Engineer: The target is a TNase-like domain-containing protein from Chitinibacteraceae: MLAAGQSLQGTVVGIADGDTITLLDADRREYRLRLAFIDAPEKAQPYGNAAKQHLSDRVYRRTVDAEVVDVDRYRRGVALVRLDGEDINHAQVKAGLAWHYTRYADKQPRGDFDAYTAAQQAARDGRLGLWQQPGAEPPWDFRRNKRTAE

The starting design is a 93-residue minibinder: MIKLVKLSEEELFFFLAALTEALSNFDDVDEDDFSDLTDVYVEDDSVKISLNDIKIMRRAADQIISENSSSIYGFSAEEIKELVKSISEKFNQ

Predicted starting complex, target first:
Amino acid sequence: MLAAGQSLQGTVVGIADGDTITLLDADRREYRLRLAFIDAPEKAQPYGNAAKQHLSDRVYRRTVDAEVVDVDRYRRGVALVRLDGEDINHAQVKAGLAWHYTRYADKQPRGDFDAYTAAQQAARDGRLGLWQQPGAEPPWDFRRNKRTAE
Amino acid sequence: MIKLVKLSEEELFFFLAALTEALSNFDDVDEDDFSDLTDVYVEDDSVKISLNDIKIMRRAADQIISENSSSIYGFSAEEIKELVKSISEKFNQ
Repeated sequence: MLAAGQSLQGTVVGIADGDTITLLDADRREYRLRLAFIDAPEKAQPYGNAAKQHLSDRVYRRTVDAEVVDVDRYRRGVALVRLDGEDINHAQVKAGLAWHYTRYADKQPRGDFDAYTAAQQAARDGRLGLWQQPGAEPPWDFRRNKRTAE
Repeated sequence: MIKLVKLSEEELFFFLAALTEALSNFDDVDEDDFSDLTDVYVEDDSVKISLNDIKIMRRAADQIISENSSSIYGFSAEEIKELVKSISEKFNQ
């Protein structure tokens, strides 16, 4: 059972999308983790597969460190994920393959907030990934629009 | 029906990747449809696998191959077919 404040180390054994992974620790415990403070395009959105591929290329079958900052309503850990000290959540934003998700700013250290904001702006300015689209739709709007259409 | 199945490291990685893929891509699949590995050690190298897990793994494998998505996980289509066969045979023993 995951809890906020918990640190994990494990091998990435699955990539669900551009911000969701499965870890397996040394004790063969499986953890589903969402990358904290970001939101990647849904698989049905443009760049959804690109975001998934970018995350997979960096972390699949690699051992990562995860700091759980929250547990969501689906019992996934919401985590900062690091590979060899590098912030993977930030790397997705920097590549233009995830949005900085500021709804949880209260839980985000200020230095990280500023770094993610700057990375998103640099990706927009460089027209990286999803920022090649004029008027890119954020995933939270895509999900809301899908619910109202159903 | 749940069985304890000894998986190699590659079989385990593929099995878990396939289940992760199914959770991501199949609207009729959720975490309640799988054997739960969390908090359980049964035996060294052994994994609790249900018949339903096998069916979901096969479905995910077929989709990975058909979408040419094998590069995401580093397995060729041939390797995936061999892993699916091996895991399925071990389950049926």

How does it sit?

Analyst: All structures and outcomes here are computed, so treat them as plausible but untested. The binder's first helix lies across the target's strands. Binder F13 and L16 cover target V13, while binder T20 rests against target G14, I15 and A16 and hydrogen-bonds to T22. Around them, binder E10, E21, E31 and D45 form salt bridges with target R61, K52, R32 and R28, respectively.

Engineer: In the model, does the first trial, Y73K, tighten or loosen the complex?

Analyst: It tightens it. The loop tyrosine touches target Y60 and hydrogen-bonds to the backbone of I15. Lysine keeps the Y60 contact, forms a salt bridge with target D57 and makes backbone hydrogen bonds to Y60 and R61. The pose shifts too: binder F13 reaches target Y60, and binder E10 loses its salt bridge. The benefit may therefore extend beyond the new charge pair. Y73K enters the parent sequence, our best design so far.

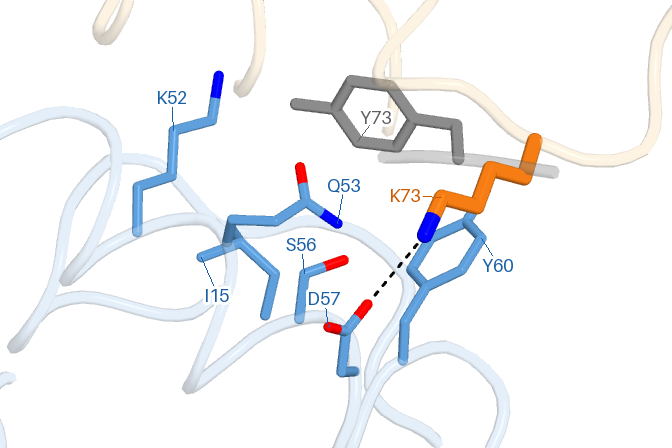
Y73K near target I15, S56, D57 and Y60, with the old side chain gray, the new one orange and target residues blue. Here and below, any dashes link polar atoms that lie close in one sampled model; some don't hold up in repeat predictions, and the text doesn't count them.

Engineer: If the parent sequence acquires D45T, which way would predicted binding move?

Analyst: Downward, most likely. The loop aspartate holds target R28 through a salt bridge and a backbone hydrogen bond. Threonine still touches the arginine but makes neither bond, so we keep aspartate.

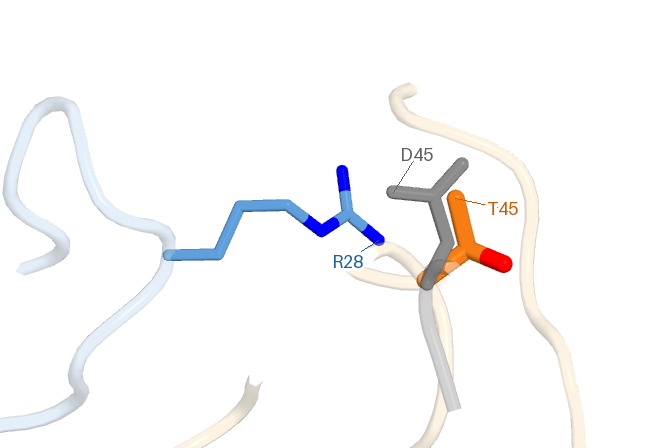
D45T beside target R28.

Engineer: And with D45E, is predicted binding stronger or weaker?

Analyst: Neither; about equal. Glutamate also loses the salt bridge, but preserves the backbone hydrogen bond to target R28. That bond, or simply a negative charge nearby, may matter more than the exact pairing. D45 stays.

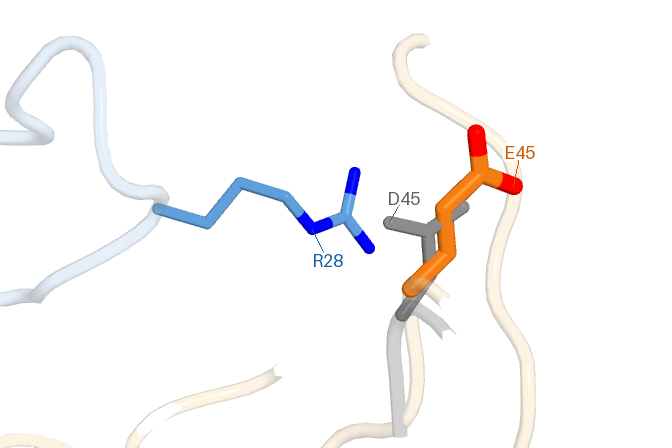
D45E beside target R28.

Engineer: If I introduce S24G, does predicted binding go down?

Analyst: No, it goes up. This first-helix serine hydrogen-bonds to target A16, K43 and K52, whereas glycine only grazes A16 and K43. Binder N25 picks up a hydrogen bond to K52 instead. Removing the side chain may relieve crowding, though the contacts don't establish that. S24G is carried forward.

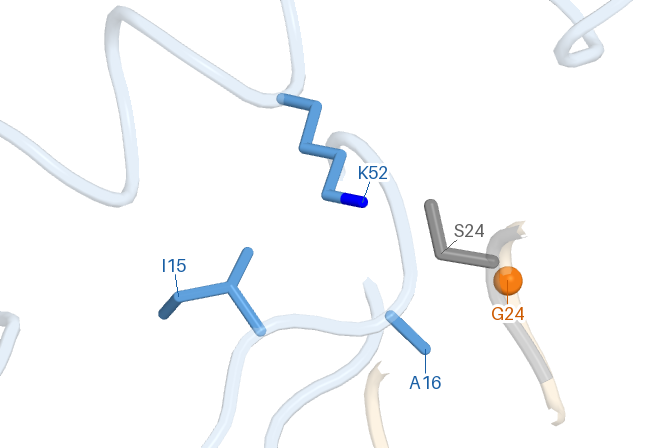
S24G near target I15, A16 and K52.

Engineer: Is S71G a predicted upgrade over the parent sequence?

Analyst: No, it's a sideways move. Neither residue makes lasting contact with the target from this loop position, and serine stays.

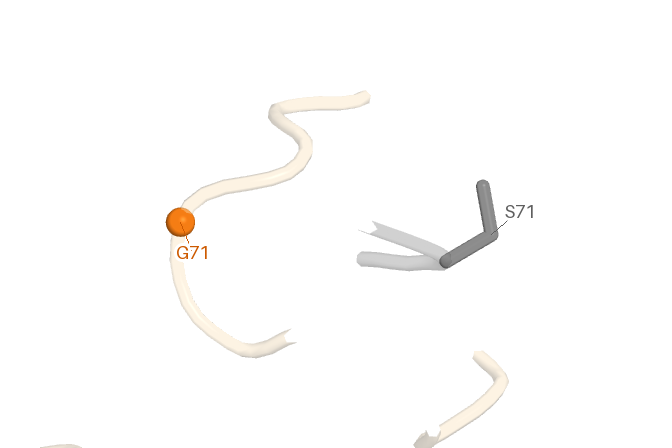
S71G, with the old binder overlaid on the new pose and no target residue close enough to draw.

Engineer: Gain, loss or no change from D33S with V42S?

Analyst: A predicted gain, and both join the parent sequence. Loop position 33 has no stable target contact before or after, and position 42 merely gives up a faint touch on target D27. The contacts don't explain the gain, and neither change can be credited alone.

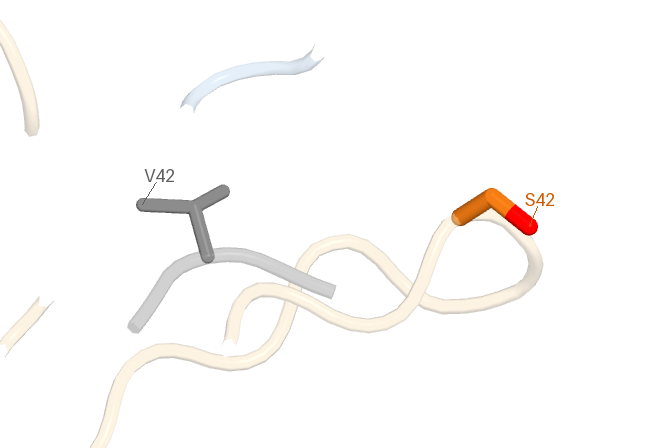
V42S, with the old binder overlaid on the new pose and no target residue close enough to draw.

Engineer: Do L12E, D27F, T38Y and K73M together tighten or loosen the modelled complex?

Analyst: They loosen it greatly. In the first helix, L12 lies against target L24 and R28, while glutamate scarcely reaches R28. In the loops, D27F removes a salt bridge to target K43, and K73M removes one to D57 along with the side chain's contact with Y60. The new Y38 settles against target E30, but binder E31 loses its pairing with target R32. These losses probably add up, though their shares are unknown. None of the changes is kept.

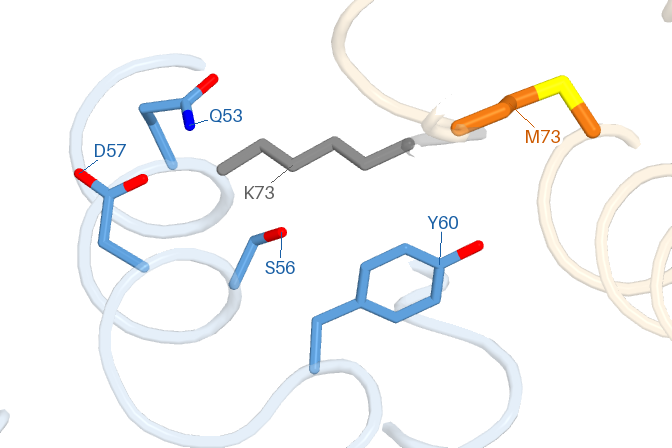
K73M near target Q53, S56, D57 and Y60.

Engineer: Suppose the parent sequence takes L37F. Where would binding go?

Analyst: Probably nowhere; the prediction stays flat. The larger ring turns this loop's glancing contact with target E30 into a fuller one, without evident benefit. Leucine stays in this trial.

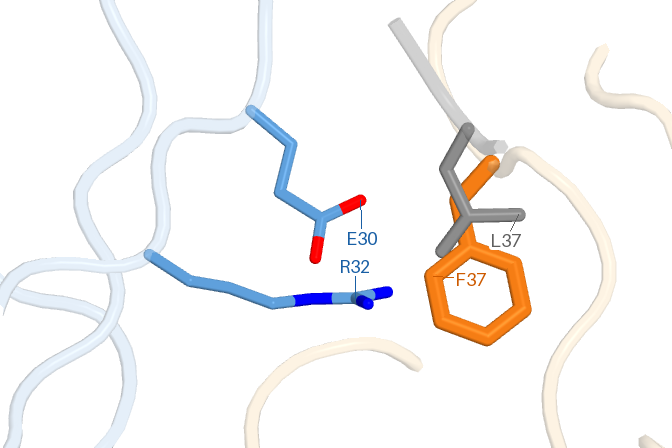
L37F near target E30 and R32.

Engineer: Stronger or weaker for T20Y?

Analyst: Far weaker in the prediction. Threonine nestles against target G14, I15, A16 and T22 and hydrogen-bonds to T22. With tyrosine, the model cannot place the binder reliably, so there are no new contacts to interpret. The ring is probably too large for this close approach of helix to strand, and T20 remains.

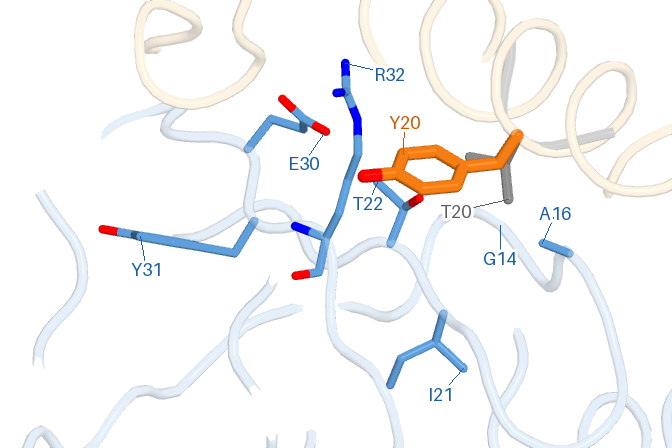
T20Y overlaid on the earlier design's pose, near target G14, A16, T22 and R32.

Engineer: If I use T20S instead, does predicted binding drop?

Analyst: Yes, it drops. Serine still touches target G14 and hydrogen-bonds to the backbone of I15 and A16, but loses T22 and much of the snug fit. Taken together, the two variants suggest that threonine's size suits the site, with its methyl filling space and its hydroxyl reaching T22. We keep it.

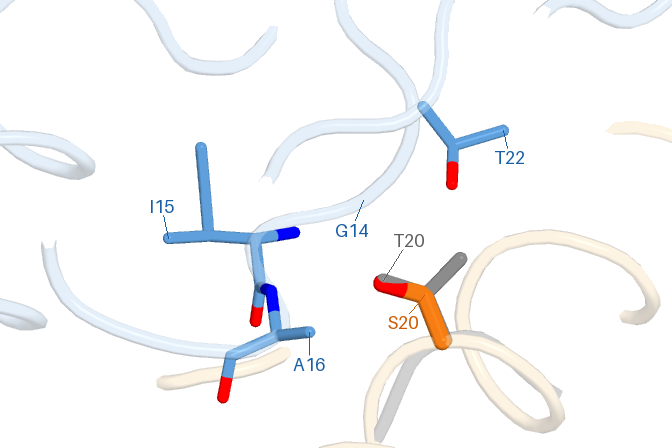
T20S against target G14, I15, A16 and T22.

Engineer: Is the combination of E9D, L37F, Y41E and E82S an upgrade?

Analyst: Yes, a predicted upgrade, and all four are carried forward. In the first helix, D9 preserves glutamate's salt bridge to target R28 with a shorter side chain. F37 only brushes target E30, while loop position 41 and third-helix position 82 have no lasting contact either way. Binder F34 even loses touch with target R32. The contacts leave this gain unexplained, and L37F alone makes little difference in its own trial.

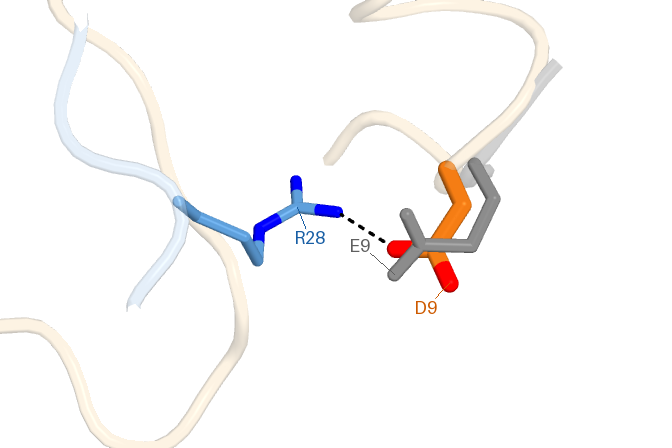
E9D beside target R28.

Engineer: Gain, loss or no change from D39K?

Analyst: Essentially no change in predicted binding. Neither residue engages the target steadily from this loop, which may be why reversing the charge is tolerated. Binder F34 regains contact with target R32, to no clear advantage. D39 stays.

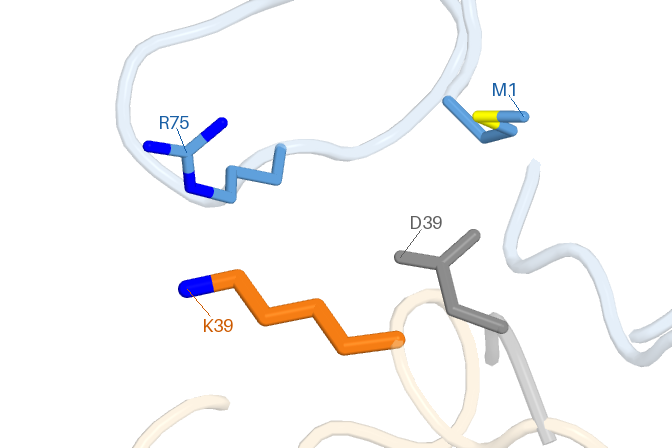
D39K near target M1 and R75.

Engineer: In the model, does N25W with K73F tighten or loosen the complex?

Analyst: It loosens it. Tryptophan retains position 25's backbone hydrogen bond to target K43. In the present parent sequence, K73 hydrogen-bonds to target S56 rather than pairing with D57. Phenylalanine cannot make that side-chain bond and keeps only the backbone bond to Y60. Binder D36 and D45 also lose their salt bridges to target R75 and R28. Either change could be responsible, and neither is adopted.

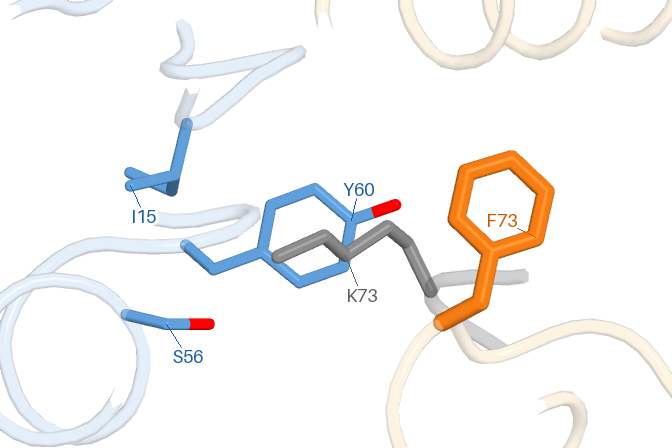
K73F near target I15, S56 and Y60.

Engineer: With L23V and N25L, which direction would predicted binding take?

Analyst: Sharply downward, most likely. Valine still touches target A16, but leucine at 25 loses the backbone hydrogen bond to K43. The pose shifts, and binder E31 leaves target Y74. Since leucine could make the same backbone bond, the pair probably disturbs how this end of the helix sits. The parent sequence stands.

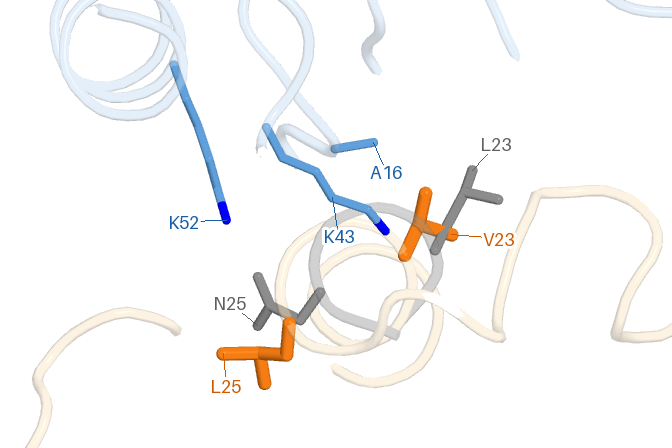
L23V and N25L near target A16, K43 and K52.

Engineer: Stronger or weaker with S8Y, F13V, E41K and K73Y?

Analyst: Weaker, by prediction. Position 8 still just skims target R28, and position 41 has no stable contact. Valine at binder position 13 keeps target V13 and R61 but no longer reaches Y60. Tyrosine at 73 touches Y60 yet loses the hydrogen bonds to S56 and R61. Binder E10 regains its salt bridge to target R61, while binder L23 leaves target A16. A poorer hold around Y60 is a plausible cause, though no change is isolated. All are dropped.

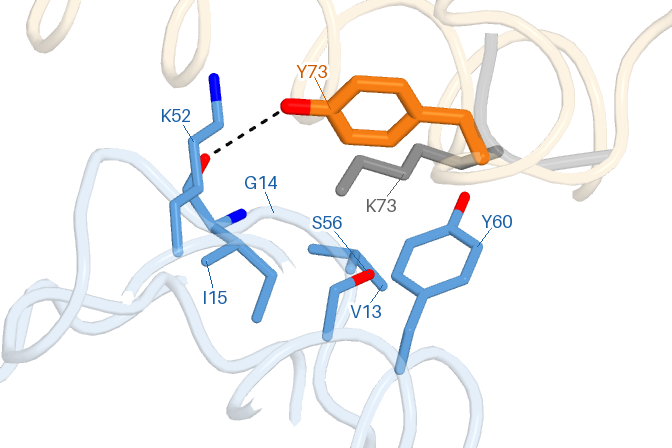
K73Y near target V13, I15, S56 and Y60.

Engineer: If I introduce D39F, does predicted binding go down?

Analyst: No, it holds steady. Aspartate has no lasting contact, and the ring only grazes target M1. As with lysine, the position seems tolerant, and D39 stays.

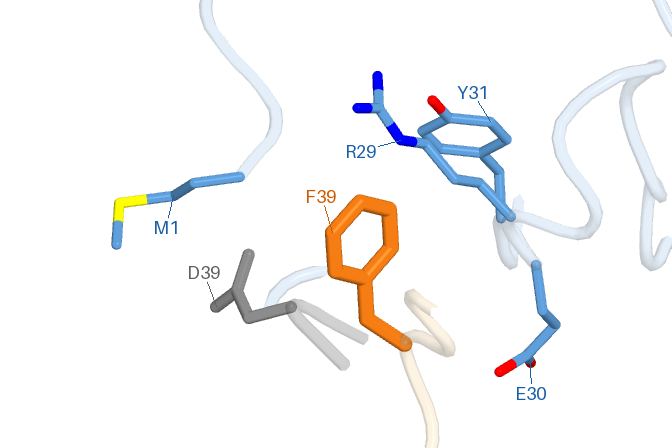
D39F near target M1, R29, E30 and Y31, with the old binder overlaid on the new pose.

Engineer: Which design comes out best overall?

Analyst: The one carrying E9D, S24G, D33S, L37F, Y41E, V42S, Y73K and E82S. It is predicted to bind far better than the start, with a confidently modelled interface.

Its sequence is: MIKLVKLSDEELFFFLAALTEALGNFDDVDEDSFSDFTDVESEDDSVKISLNDIKIMRRAADQIISENSSSIKGFSAEEIKSLVKSISEKFNQ

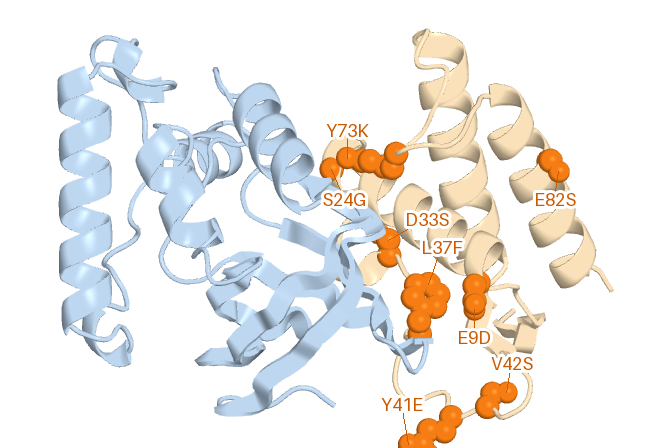
The final complex, with the target pale blue, the binder pale orange and side chains that differ from the start as orange spheres.

Engineer: What does this target want from a binder?

Analyst: The predictions favor a helix fitted closely to the target strand from V13 to A16. Binder L12, F13 and L16 supply hydrophobic cover for target V13, L24 and Y60, with L23 against A16. Position 20 does best with threonine, position 24 prefers glycine to serine, and position 25 offers a backbone hydrogen bond to target K43.

Around that core, they favor acidic side chains facing the target's basic ones: binder D9 and D45 at R28, E21 at K52, E31 at R76 and D36 at R75. Lysine suits binder position 73, lying against target Y60 while reaching a polar partner.

Avoid tyrosine or serine at 20 and threonine at 45. Be wary of trimming the helix's hydrophobic residues or replacing N25 or K73, although those losses come from combined changes. Expect little from the single changes tried at loop positions 37, 39 and 71.